# Design review: a minibinder against a NO VEIN C-terminal domain protein

The binder covered a surface built mostly from the target's β-strands: an exposed strand edge and a neighbouring hydrophobic patch, bordered by charged residues and loops. The target was a Protein NO VEIN C-terminal domain-containing protein from flowering plants (Mesangiospermae), possibly just one domain of it.

Target sequence: MGKYDNAVVRWVNEDTETGLPYDIVIEENERIREYVEVKATRYENKAWFAISMREWQFAVDKGDALSIAHVVLSSKNVARITMYKNPLKLCLLGKLRLAMMMPRQQKGSYDMPH

Starting binder, 94 residues: SIDDYVLKLVRKKRLSEDDLILWLNMFDKKTGKLLAKLIVHVRKSGDDWEIVEAFVKLIDIDDDLDDEEIERIKKGIIALLLRSIREMKNELDQ

Backbone model:
Amino acid sequence: MGKYDNAVVRWVNEDTETGLPYDIVIEENERIREYVEVKATRYENKAWFAISMREWQFAVDKGDALSIAHVVLSSKNVARITMYKNPLKLCLLGKLRLAMMMPRQQKGSYDMPH
Amino acid sequence: SIDDYVLKLVRKKRLSEDDLILWLNMFDKKTGKLLAKLIVHVRKSGDDWEIVEAFVKLIDIDDDLDDEEIERIKKGIIALLLRSIREMKNELDQ
């Protein structure tokens, strides 16, 4: 049995930010079969995560091939990871909810000139 | 790199025909130091085991690590876990 029969897990942006809409790939026979986007919250017990338009479009395009790994801190050294395969499908089934947020206010927009 | 670490299966418990709970320990390959303990729920989908949920406890983490370093550690653990679950397939199938 050749080594190309086994899946290879590759951390795409381990060393440098890549700008890609995913963090991890699972390759089989030099083809990407699965994508994983990691959403790590910096706030304890947060039940939501942000997703950019580029990331969402990619998730829609890849369907079952894309999962989101949502990482939530319970404490400084304890985390819960939940895997959401095909997040569009999960939204359609009511197991995730997609919501729009207002853009974050820029500081200078409300500062009064002296 | 995730190649510097190994996950070892400590305990396996069957929840149902297609669901397992795994207790895993993460070690630094060079030093043998225990770096994390994991409890992972996996579900059979076709021929593969998929991660549903995982709980991770980091051991002796540096209090001075900033948020970016902690986030990188968590991404690395997820990548290692994905790889290790695939490598363990025969053991999980038993």

The binder's fourth strand paired with that edge, with V52, A54, V56 and L58 forming backbone hydrogen bonds to target M83, I81, A79 and N77. Its helix lay across target V9, W11, I24 and V38.

All structures and effects on binding here were computed, not measured, and reflect how a structure prediction model judged the interface. Each mutant was made from, and compared with, the working design, meaning the best one so far.

## E71K

With E71K in the binder's helix, computed binding went down sharply. E71 had rested against target A40, and the model could not place the mutant with confidence. The new positive charge may have been repelled by nearby target R42.

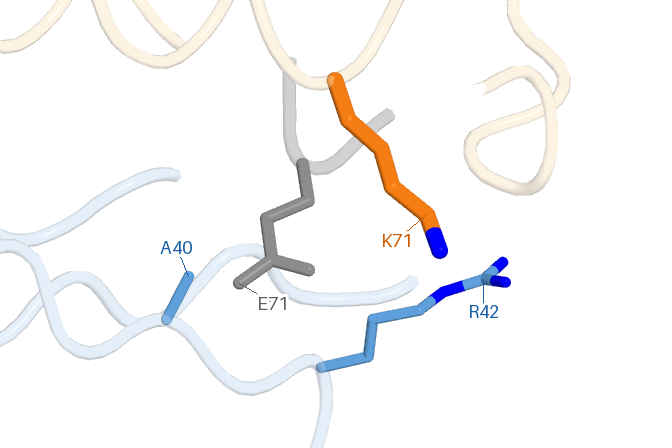
E71K beside target A40 and R42, with the old side chain gray, the new one orange and target residues blue. Here and below, any dashes link polar atoms that lie close in one sampled model; the text goes by what most predictions agree on, which may be fewer bonds.

## R72L and A79L

The helix swaps R72L and A79L were predicted to be very harmful together. L72 lost the arginine's hydrogen bond to the backbone of target E14, while position 79 moved from target I24 to V9, R10 and W11. Binder S1, D67 and E71 also lost contacts, suggesting a shifted helix, though either swap could have been responsible.

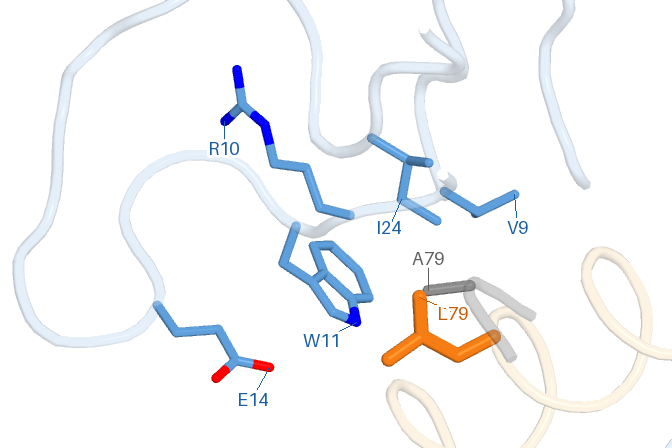
A79L with target V9, R10, W11 and I24.

## I51L

I51L, in the pairing strand, made the design more likely to bind, by the model. Both side chains lay against target M83, and binder K57 and L82 actually lost contacts, so the contacts did not explain the gain. This mutant became the working design.

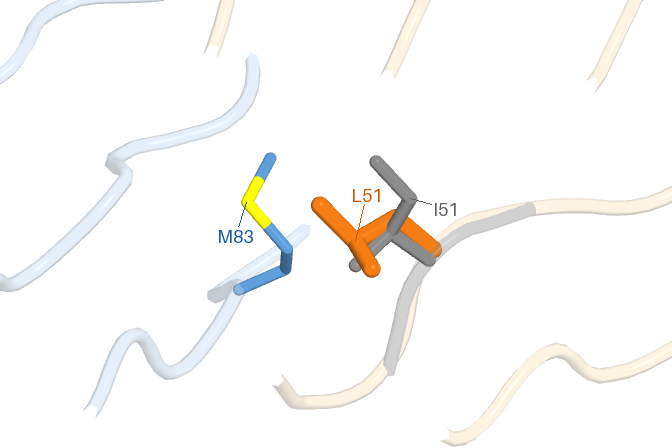
I51L next to target M83.

## F55D

The strand swap F55D was predicted to be harmless. The ring had leaned on target R80, and aspartate formed a salt bridge with it instead, plausibly an even trade. The swap was not kept.

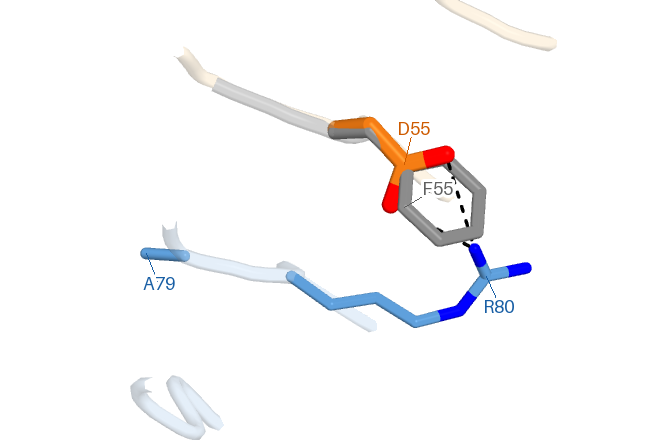
F55D beside target A79 and R80.

## I2L and R72I

Combining I2L with R72I left the binder far less likely to bind, by the model, and without a reliable pose. I2, in the N-terminal loop, had only grazed the target, whereas R72 had touched target W11 and hydrogen-bonded to the E14 backbone. Isoleucine's side chain cannot make that bond, so R72I was the likelier cause, although it was not tested alone.

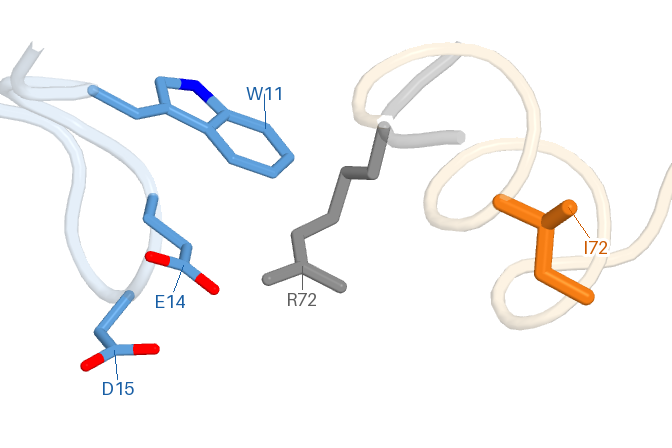
R72I laid onto the earlier design's pose, near target W11, E14 and D15.

## E50D and K74R

Computed binding fell steeply with E50D in the strand and K74R in the helix. E50 had formed a salt bridge with target K85, and K74 had lain against target L73 and A79. The mutant had no dependable placement despite keeping both charges. A shorter acid or a bulkier charged tip may have fitted poorly.

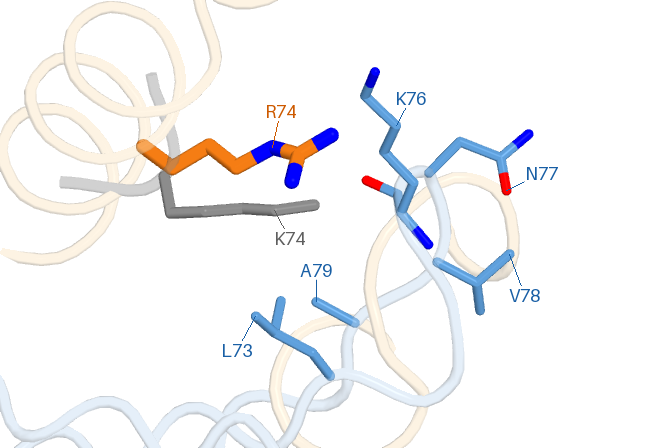
K74R overlaid on the earlier design's pose, with target L73 and K76 through A79.

## L51I and K74F

L51I with K74F was predicted to be helpful. Position 51 stayed against target M83. F74 kept the contact with target A79 and reached V71, while binder I70 took over target L73. An aromatic ring probably suited this nonpolar patch better than lysine did. Because L51I restored the starting residue, K74F alone accounted for the advance over the start. This mutant became the working design.

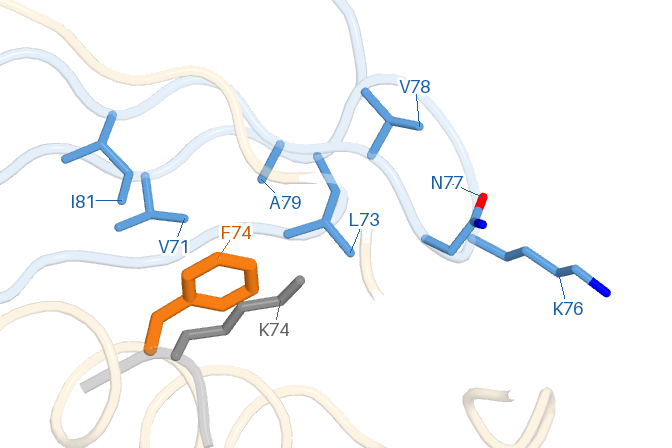
K74F among target V71, L73, A79 and I81.

## F55D and D63P

Pairing F55D with the loop swap D63P left computed binding about level. D55 added a salt bridge to target R80. Position 63 traded its salt bridge with target K76 for a backbone hydrogen bond, and binder I61, L65 and I70 also met that lysine. Reduced packing along the strand may have offset these gains, and neither swap was retained.

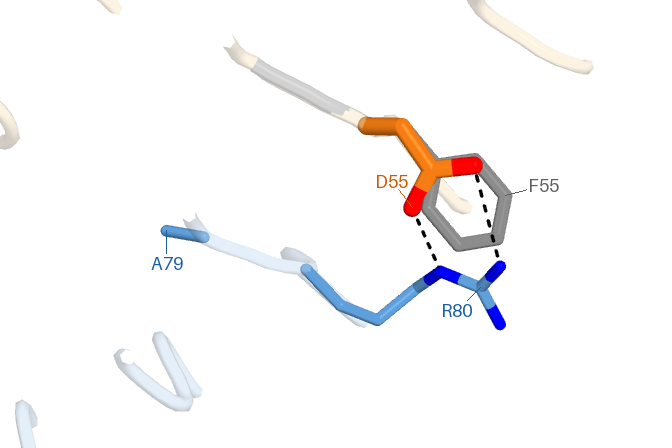
F55D with target A79 and R80.

## I2V

By the model, the I2V mutant was about as likely to bind as the working design. Isoleucine had sat against target W11, while the shorter valine only brushed W11 and E14. That contact apparently mattered little, and I2 stayed.

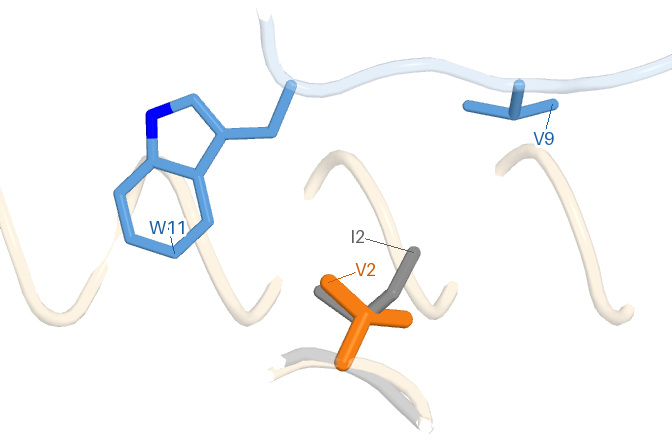
I2V near target V9 and W11.

## F55D and L65A

Together, F55D and L65A were predicted to be harmless. D55 again paired with target R80, while loop position 65 lost its backbone hydrogen bond to target R42. New contacts from binder I61 and D63 to target K76 may have compensated. The working design was unchanged.

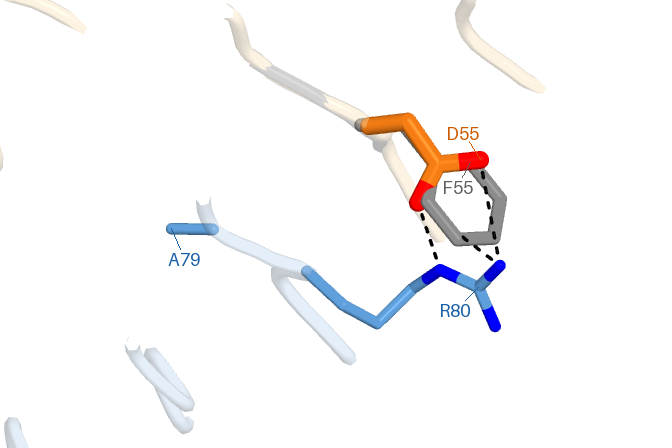
F55D alongside target A79 and R80.

## L65D and E71L

Computed binding hardly moved with L65D and E71L, and neither was carried forward. D65 lost the backbone bond to target R42, and L71 only skimmed target V38 and A40. The glutamate thus seemed dispensable, suggesting that E71K had suffered from the lysine it introduced.

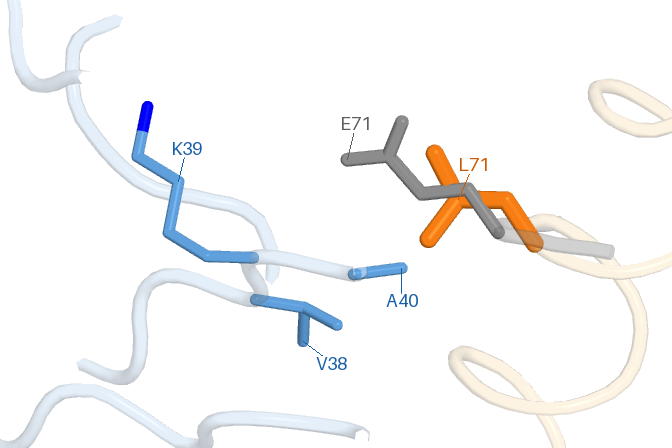
E71L beside target V38, K39 and A40.

## F55L and I61A

F55L with I61A was predicted to be severely harmful. F55 had contacted target R80 and loop residue I61 had contacted target N77, but the model found no convincing arrangement for the mutant. Since position 55 had accepted aspartate, suspicion fell on I61A, which may have left the loop unsupported. The pair could not prove this.

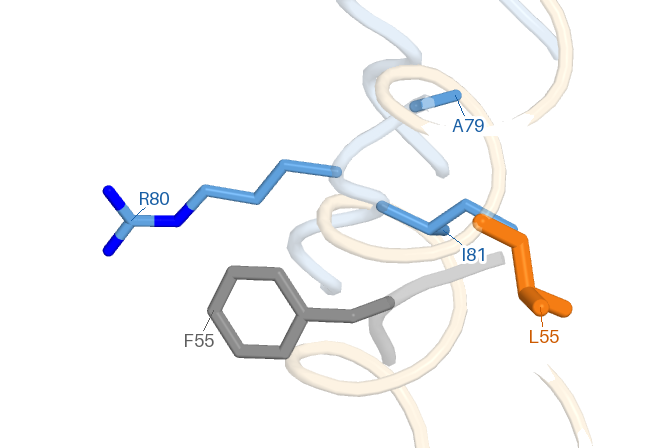
F55L placed on the earlier design's pose, with target A79, R80 and I81.

## A54W and A79W

Two tryptophans, A54W and A79W, made binding less likely, by the model. W54 preserved the backbone bond and packing with target I81. W79 kept target I24 and added V9, R10 and W11, but binder I78 lost target I81 and binder S1 lost target E14. The extra bulk may have disturbed the helix's seating despite the added contacts.

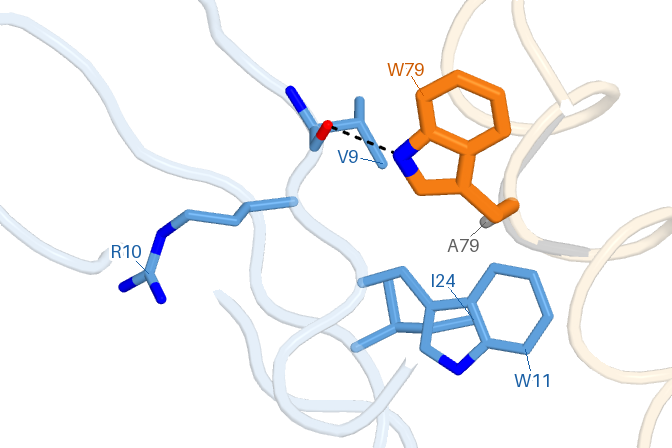
A79W with target V9, R10, W11 and I24.

## I2V and K75G

Computed binding went down with I2V and K75G. Helix residue K75 had stretched across target W11, D23 and V38 and formed a salt bridge with D23, whereas glycine scarcely reached the surface. I2V alone had been neutral, which pointed to K75G, perhaps through lost packing or a more flexible helix.

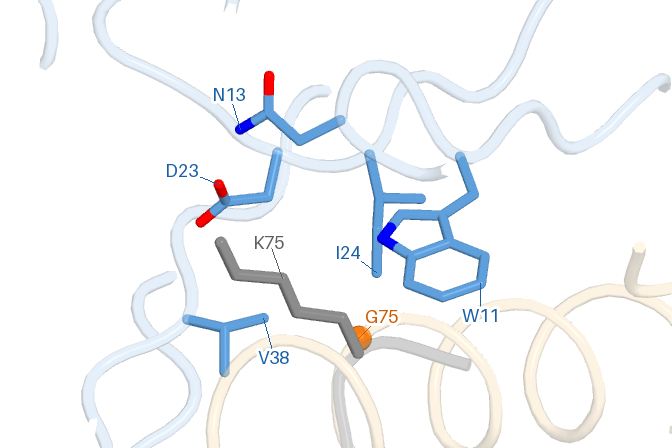
K75G among target W11, D23, I24 and V38.

## F55W and L65D

F55W plus L65D made little difference to computed binding. Tryptophan rested on target R80 as phenylalanine had, and D65 gave up the backbone bond to target R42. Both positions appeared permissive, and neither swap was kept.

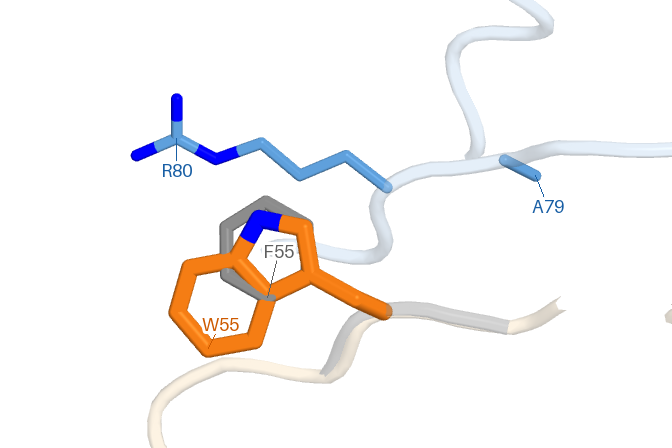
F55W next to target A79 and R80.

## K75E and S84T

The helix swaps K75E and S84T were predicted to be harmless, and were not adopted. E75 replaced the salt bridge to target D23 with a like-charge pairing, but preserved the packing and hydrogen-bonded to target W11. Position 84 had no stable target contact before or after. Reach seemed to matter more than charge at 75, though new hydrogen bonds from binder S1, I2 and E71 may have compensated.

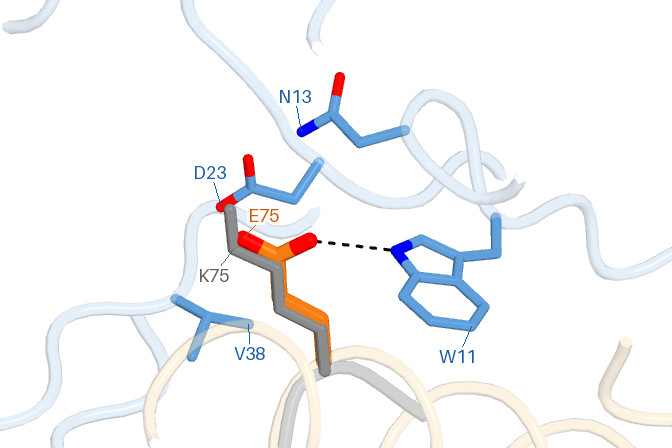
K75E with target W11, N13, D23 and V38.

## The final design: K74F

The best design came from the L51I and K74F mutant. It differed from the start only by K74F, had a confidently predicted interface, and was far more likely to bind than the starting binder, by the model.

Final binder: SIDDYVLKLVRKKRLSEDDLILWLNMFDKKTGKLLAKLIVHVRKSGDDWEIVEAFVKLIDIDDDLDDEEIERIFKGIIALLLRSIREMKNELDQ

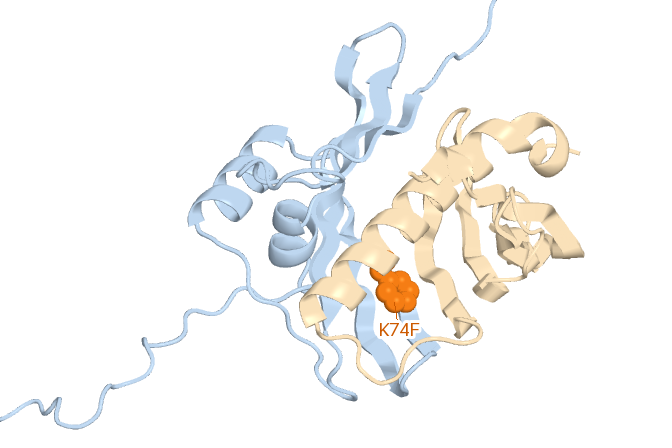
The final complex, with the target pale blue, the binder pale orange and the K74F side chain as orange spheres.

## What the target wanted from a binder

The predictions favored a binder strand paired to the target's edge through positions 52 to 58, beside a helix laying I78, A79 and L82 on the hydrophobic patch. The clearest preference was for phenylalanine at binder 74, against target V71 and A79. Binder 75 appeared to need a long side chain, of either charge, across target W11 and V38. Binder 55 accepted aromatic or acidic residues, and 65 accepted alanine or aspartate.

The predictions disfavored lysine at binder 71 and glycine at 75. Less certainly, because those swaps came in pairs, they favored keeping binder E50, I61 and R72, and avoiding arginine at 74 and bulky replacements for the alanines at 54 and 79.